Substitutions in a minibinder against a SnoaL-like domain-containing protein

The target is a SnoaL-like domain-containing protein from Microvirga.

Target sequence: MGDPAEVRDQVLQALERFESLVAARDPALLSEFAEEADIRLVGSEASEVATGLTEVDALVHRFFGLPVQIRWEWRSRDVSFVGDIAWLFAQGEAVLSGEGTEQRVPYRMTGVLERRRNTWRWRHFHGSEPIADR

Starting binder sequence: NNAFEPFLEEDADASFKLFIAFKFAKREAKKLGSKEEAEKLKKELEEAFKKIAKGDKELEKKYEEYLEEFEEFIEEIFN

Modelled complex:
């Protein structure tokens, strides 16, 4: 059991680290995932499903090769937890930027994180880009 | 009337503009009601790509890949 506010802060710090590493195109991003065979990174496109560290590493490098820097601006970030497992639901926009310009797309993210020895690491990161309803 | 005119006027790197136009095109295609509309969008995208690339062969190689992926995408969603 943990203080809910403390767990929320810790999970949000893990998200901030993840975001910083993505924006920097820093391969240390892989170390933010749990060392487990069933971790998963899922992007918005049909082919963007990676399971396990090897596939996650490959997908991360594909994202780093895109001609955009990727960051996020969240309107909401909801954290829940049971013991050492937390899940996060975030909504907002992905911000895709180049030199002096940017484009925004709607974005949702569901994450599952696990705490081991006071360190939260990702077991699941699934992002999607919703299309406007009728 | 080209759906991609705003992207042509941005002061931004050409690789960025190609990628963003391609991404925008896929998102717009999902809103269309027919393959015919999506093929028209593809033609507008190709025209925009040519203006962005300005004959640069590396950029042309890249956008030809995007156009092939776009055709596969619209075949999938309008099958």
């Amino acid at each position: 059991m943990g203080d809910p506010a403390e767990v929320r802060d810790q999970v949000l710090q893990a998200l901030e680290r993840f975001e910083s590493l993505v924006a920097a195109r820093d391969p240390a991003l892989l170390s933010e995932f749990a060392e487990e065979a069933d971790i998963r990174l899922v992007g918005s496109e049909a082919s963007e499903v990676a399971t396990g560290l090897t596939e996650v590493d490959a997908l991360v490098h594909r994202f780093f090769g895109l001609p955009v820097q990727i960051r996020w601006e969240w309107r909401s970030r909801d954290v829940s937890f049971v013991g050492d497992i937390a899940w996060l639901f975030a909504q907002g926009e992905a911000v895709l930027s180049g030199e002096g310009t940017e484009q925004r797309v709607p974005y949702r993210m569901t994450g599952v994180l696990e705490r081991r020895r006071n360190t939260w690491r990702w077991r699941h990161f699934h992002g999607s880009e919703p299309i406007a309803d009728r | 009337n080209n759906a991609f005119e705003p992207f042509l006027e941005e002061d931004a790197d050409a690789s960025f503009k190609l990628f963003i136009a391609f991404k925008f095109a896929k998102r717009e295609a999902k809103k269309l009601g027919s393959k015919e509309e999506a093929e028209k969008l593809k033609k507008e995208l190709e025209e925009a790509f040519k203006k962005i690339a300005k004959g640069d062969k590396e950029l042309e190689k890249k956008y030809e890949e995007y156009l092939e992926e776009f055709e596969e995408f619209i075949e999938e969603i309008f099958n």

All structures and binding effects here are model predictions, and experiments might show something different.

The first mutant carries A12F, at a binder loop alanine that rests against target T101. The variant shows greatly reduced predicted binding relative to the starting design, which remains the template for further substitutions. It cannot be placed reliably on the target, possibly because a phenyl ring does not fit where a methyl group sat.

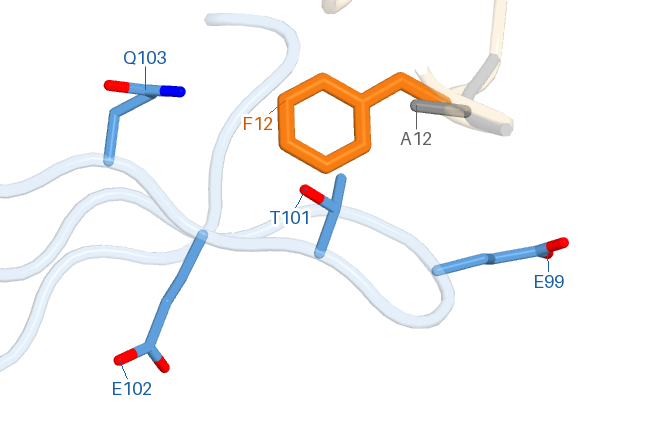
A12F overlaid on the template's pose near target E99, T101, E102 and Q103, with the old side chain gray, the new one orange and target residues blue. The close-ups each come from a single predicted structure, whose polar contacts are dashed; the description keeps to bonds found in a majority of the models.

D11E lengthens an acidic binder loop residue that only grazes target E99. The mutant is predicted to be about on par with the template. E11 brushes target E99, G100 and T101, contacts that are probably too marginal for an extra methylene to matter.

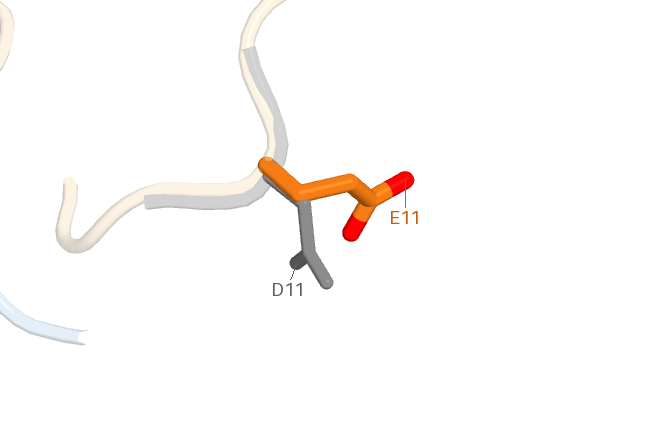
D11E in close-up, with no target residue near enough to be drawn.

F7Y adds a hydroxyl to a binder loop ring in faint contact with target Q103. The modelled grip on the target tightens, and this mutant becomes the template. Y7 makes the same faint contact, so the interface offers no clear explanation for the gain.

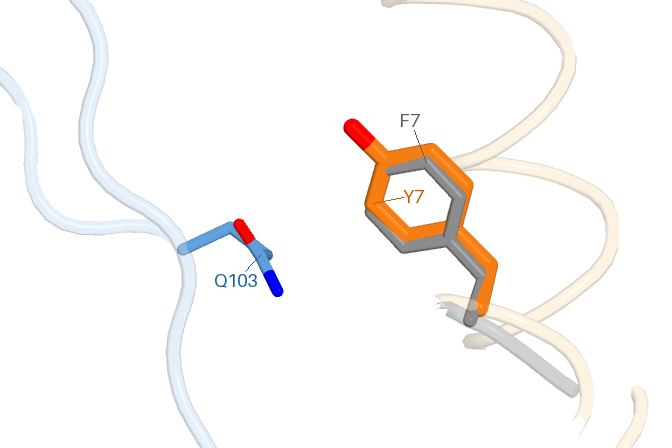
F7Y beside target Q103.

F19Y/F24M changes two residues in the binder's first helix, where F19 lies against target L66, P67 and V68, and F24 against target Q103 and V105. The pair appears to improve predicted binding, and both substitutions join F7Y in the template. Y19 and M24 keep the same partners. Flexible methionine may fit the target strand better, or tyrosine may suit a partly exposed site on the target loop, but their contributions cannot be separated.

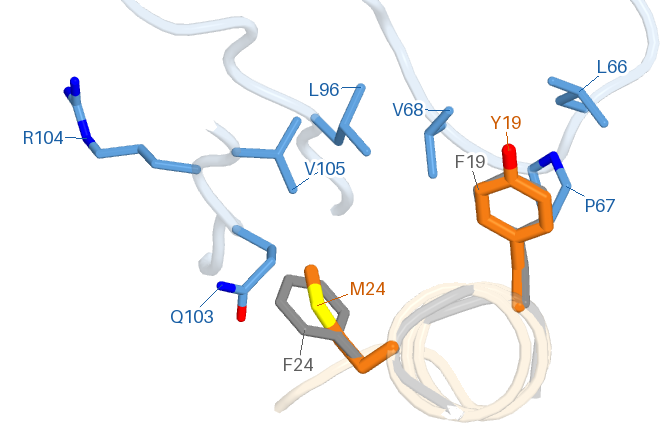
F19Y/F24M with target L66, P67, V68, Q103 and V105.

E9K reverses the charge of a binder loop residue that has no lasting contact with the target. Binding is expected to stay roughly level, and the template is kept. K9 also stays clear of the target, which probably explains why either charge serves.

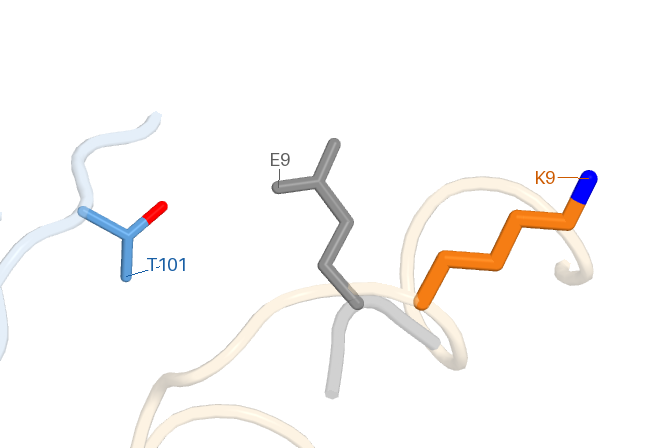
E9K with target T101.

Y7R/K26E replaces the binder loop tyrosine that grazes target Q103 and the helix lysine that forms a salt bridge with target E45. The variant shows sharply reduced binding in the model and is set aside. No dependable bound arrangement emerges. E26 would face a like charge at target E45, a plausible cause, although losing the favorable Y7 may also contribute.

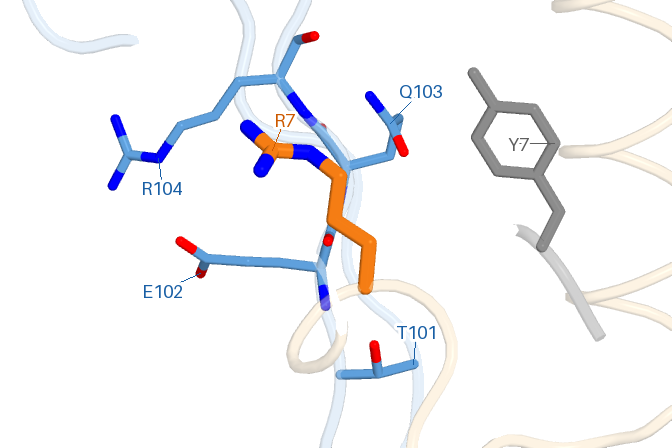
Y7R overlaid on the template's pose, with target T101, E102, Q103 and R104.

Y7F/F22L removes the hydroxyl from binder Y7, near target Q103, and shrinks F22, a helix residue without a persistent target contact. The prediction is a poorer binder than the template. Neither F7 nor L22 engages the target consistently, so contacts explain little. The decline is consistent with undoing the earlier F7Y gain, and any effect of F22L is unresolved.

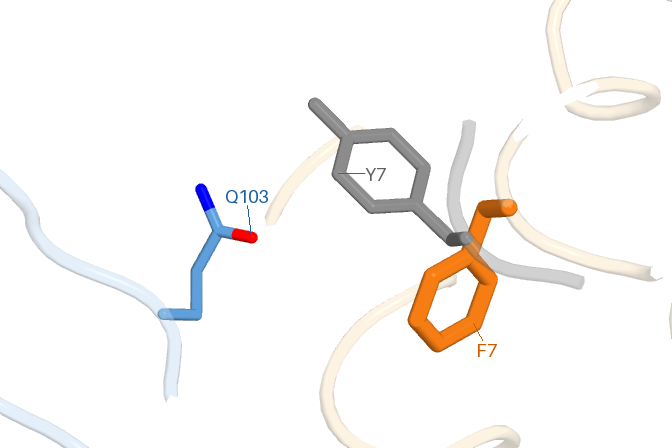
Y7F beside target Q103.

S15R/M24S alters the binder helix where S15 meets target P67 and M24 meets target Q103 and V105. The predicted grip loosens greatly, and the mutant's position on the target is uncertain. Arginine may crowd the proline, while serine is probably too short and polar to cover the valine. Either could account for the loss.

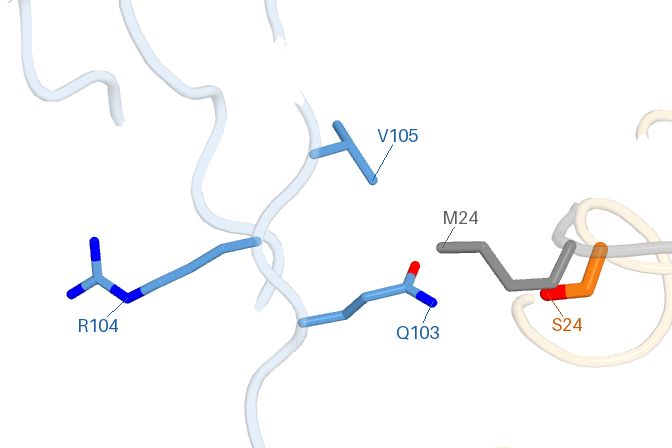
M24S with target Q103, R104 and V105.

D13E/M24Q lengthens a binder loop aspartate that has no regular target partner and puts an amide in place of the methionine against target Q103 and V105. The pair appears to impair predicted binding severely. E13 comes close to the like charge of target E99, and Q24 no longer holds contact with the target. Both repulsion and the loss of a nonpolar contact are plausible causes.

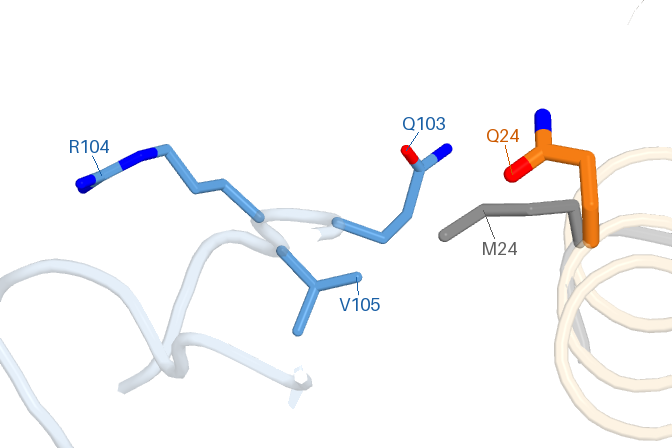
M24Q with target Q103, R104 and V105.

A12S/M24F adds a hydroxyl to the binder alanine touching target T101 and restores phenylalanine where M24 meets target Q103 and V105. Binding is expected to decrease relative to the template. Both positions keep their partners, while binder Y7 settles against target Q103 and binder E10 gains hydrogen bonds to target T101 and Q103. These added contacts do not explain a decline. A preference for methionine at position 24 would fit the F19Y/F24M result, but serine at position 12 could also be responsible.

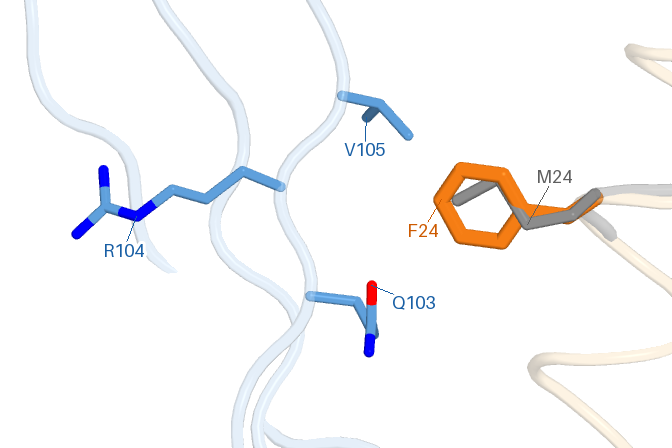
M24F with target Q103, R104 and V105.

F16Y modifies the binder helix ring that nestles among target V68, S97, G98, T101 and E102. The variant shows essentially unchanged predicted binding and is not carried forward. Y16 keeps all these partners except E102 and forms hydrogen bonds to the backbone of target L96 and Q103, while binder K30 gains a backbone hydrogen bond with target R134. The new bonds may only repay the cost of taking polar groups out of water.

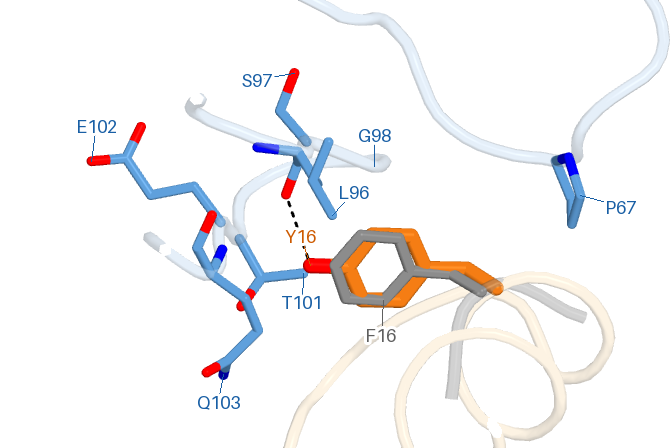
F16Y among target L96, S97, G98, T101, E102 and Q103.

The next mutant carries M24Q alone, replacing the binder methionine that covers target Q103 and V105. It is predicted to be a far poorer binder than the template. Q24 merely skims target Q103. Neighboring binder K23 also gives up target L96, V105 and its salt bridge with E129, pairing with target E45 instead. Because glutamine is close to methionine in size, polarity is the likely problem. This substitution would also suffice to explain the D13E/M24Q result.

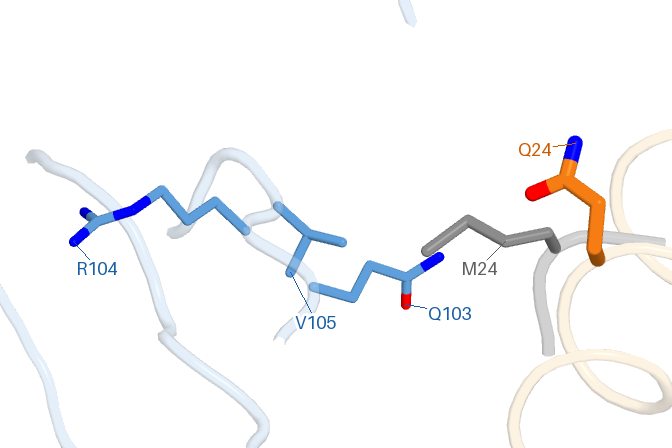
The single substitution M24Q near target Q103, R104 and V105.

E10L puts a nonpolar side chain at a binder loop position that has no stable target contact in the template. The modelled grip neither tightens nor loosens appreciably, and E10 is retained. L10 leans on target Q103, but binder A12 loses target T101 and binder M24 loses target Q103. The new contact probably just offsets those given up.

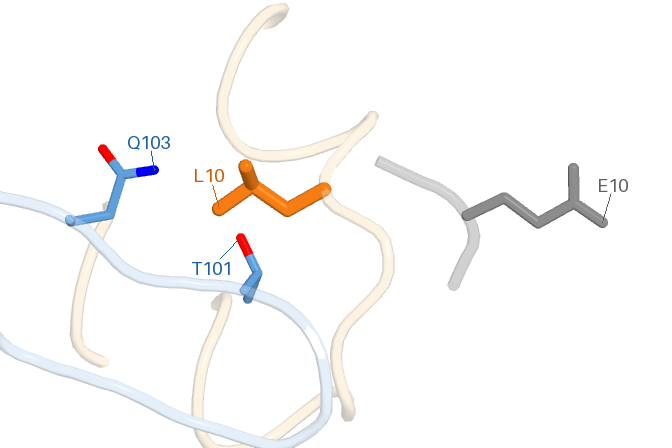
E10L near target T101 and Q103, with the template overlaid on the mutant's pose.

S15Y/I20N enlarges the binder helix serine next to target P67 and replaces the isoleucine lying against target L96 and Q103. In the model, the pair appears to impair binding heavily, and no trustworthy complex is obtained. Tyrosine may be too bulky beside the proline, and asparagine is a poor chemical match for leucine, but the two effects are not separated.

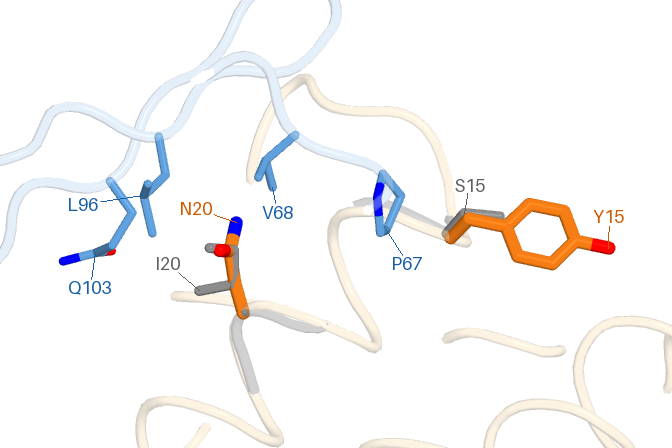
S15Y/I20N overlaid on the template's pose, with target P67, V68, L96 and Q103.

K30Q removes the charge from a binder helix residue resting on target I131. Binding is expected to stay about level with the template, which keeps its lysine. Q30 rests on the same isoleucine, suggesting that the contact uses the methylene groups common to both side chains and needs no charge.

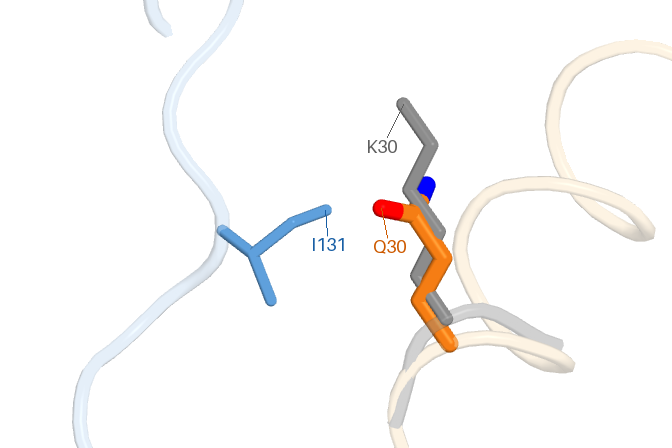
K30Q beside target I131.

Y19I/I20S changes adjacent binder helix residues, of which Y19 covers target L66, P67 and V68, and I20 contacts target L96 and Q103. The variant shows strongly reduced computed binding, with no well-defined placement on the target. Losing the broad aromatic face, the nonpolar bulk at position 20, or both probably leaves these hydrophobic target residues poorly covered.

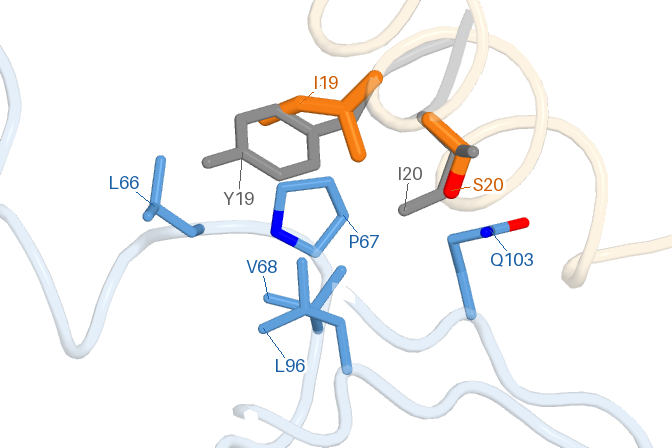
Y19I/I20S overlaid on the template's pose, with target L66, P67, V68, L96 and Q103.

I20V/R27K makes two conservative substitutions in the binder helix. I20 touches target L96 and Q103, while R27 lies along target V105 and I131 and donates hydrogen bonds to the backbone of target E129 and P130. The prediction is a much poorer binder than the template. V20 retains only target Q103, and K27 exchanges the arginine's contacts for a salt bridge with target E129. Valine seems too short to reach the leucine, and lysine lacks the flat guanidinium group that can bridge backbone carbonyls. Which loss matters more is unknown.

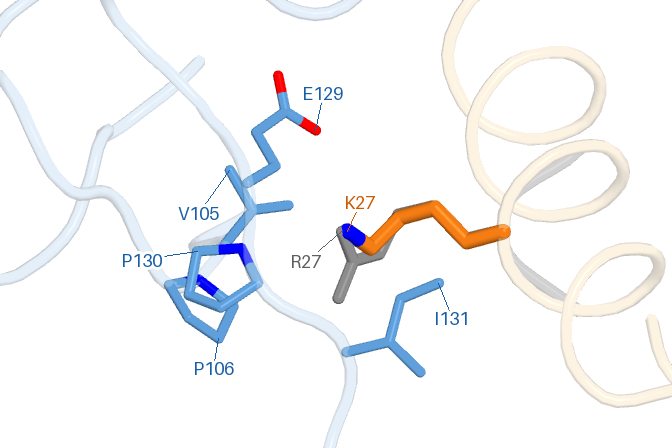
R27K with target V105, P106, E129, P130 and I131.

E10L/D11N neutralizes two acidic residues in the binder loop, where E10 has no consistent partner and D11 grazes target E99. The modelled grip stays much the same, and neither substitution is adopted. L10 again meets target Q103, while binder A12 and M24 lose target T101 and Q103, respectively. N11 only brushes target E99, G100 and T101. The resemblance to E10L alone suggests that the charge at position 11 matters little.

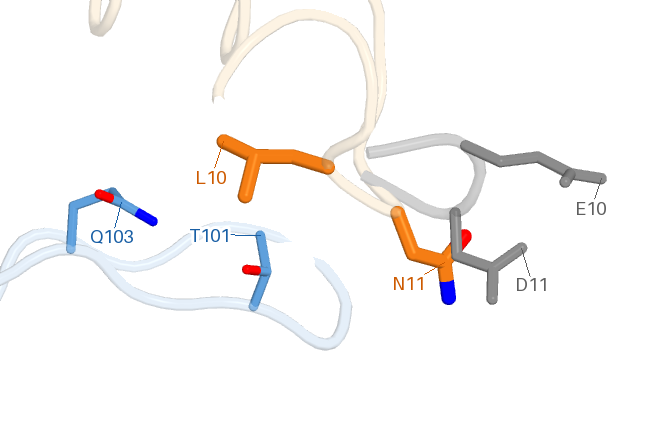
E10L/D11N with target T101 and Q103.

F16H places a smaller, more polar ring at the binder helix position surrounded by target V68, S97, G98, T101 and E102. The substitution appears to impair predicted binding severely, leaving no reliable bound structure. Since phenylalanine and tyrosine perform alike here, the site probably needs a large, mostly nonpolar ring, which histidine does not supply.

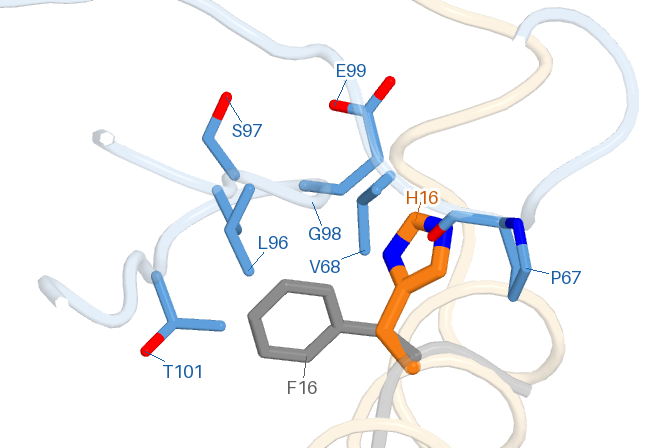
F16H overlaid on the template's pose, with target V68, L96, S97, G98 and T101.

The best design overall is F7Y/F19Y/F24M, which is predicted to bind far better than the starting design and has a confidently modelled interface.

Final binder sequence: NNAFEPYLEEDADASFKLYIAFKMAKREAKKLGSKEEAEKLKKELEEAFKKIAKGDKELEKKYEEYLEEFEEFIEEIFN

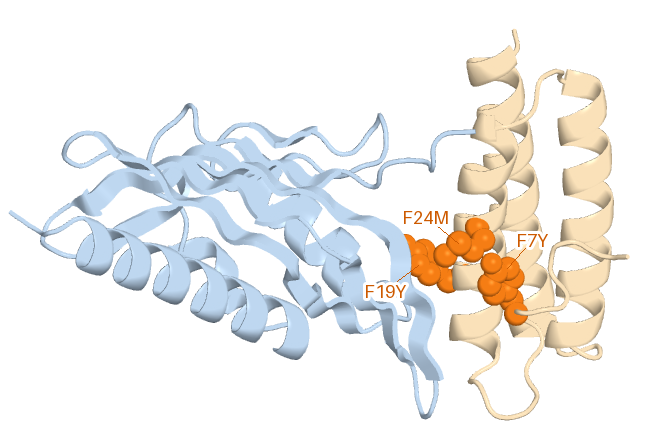
The final complex, with the target pale blue, the binder pale orange and the side chains changed by F7Y/F19Y/F24M as orange spheres.

The predictions favor a binder whose first helix presents a largely nonpolar face to this target. Position 16 takes phenylalanine or tyrosine against target V68 and the turn around G98. Position 24 needs a nonpolar side chain against target Q103 and V105, with methionine in the best design. Single substitutions support both preferences. Paired substitutions suggest, less firmly, an aromatic ring at position 19 over target L66, P67 and V68, isoleucine at 20 to reach target L96, and a small residue at 15 beside target P67.

Around this face, the favored design keeps binder K23 and K26 paired with target E129 and E45, respectively, and binder R27 bonded to the target backbone at E129 and P130, although none of the three is changed alone. Binder K30 and K31 rest on target I131, and glutamine serves equally at position 30. In the binder loop, the predictions favor tyrosine at 7 and alanine at 12, and are indifferent to the substitutions tried at 9, 10 and 11.

The clearest things to avoid are a bulky ring at binder position 12, histidine at 16 and a polar residue such as glutamine at 24. Bulk at 15, a shorter or polar residue at 20, an acid at 26 and lysine at 27 are also suspect. Extra hydrogen bonds or peripheral contacts do not in themselves improve predicted binding.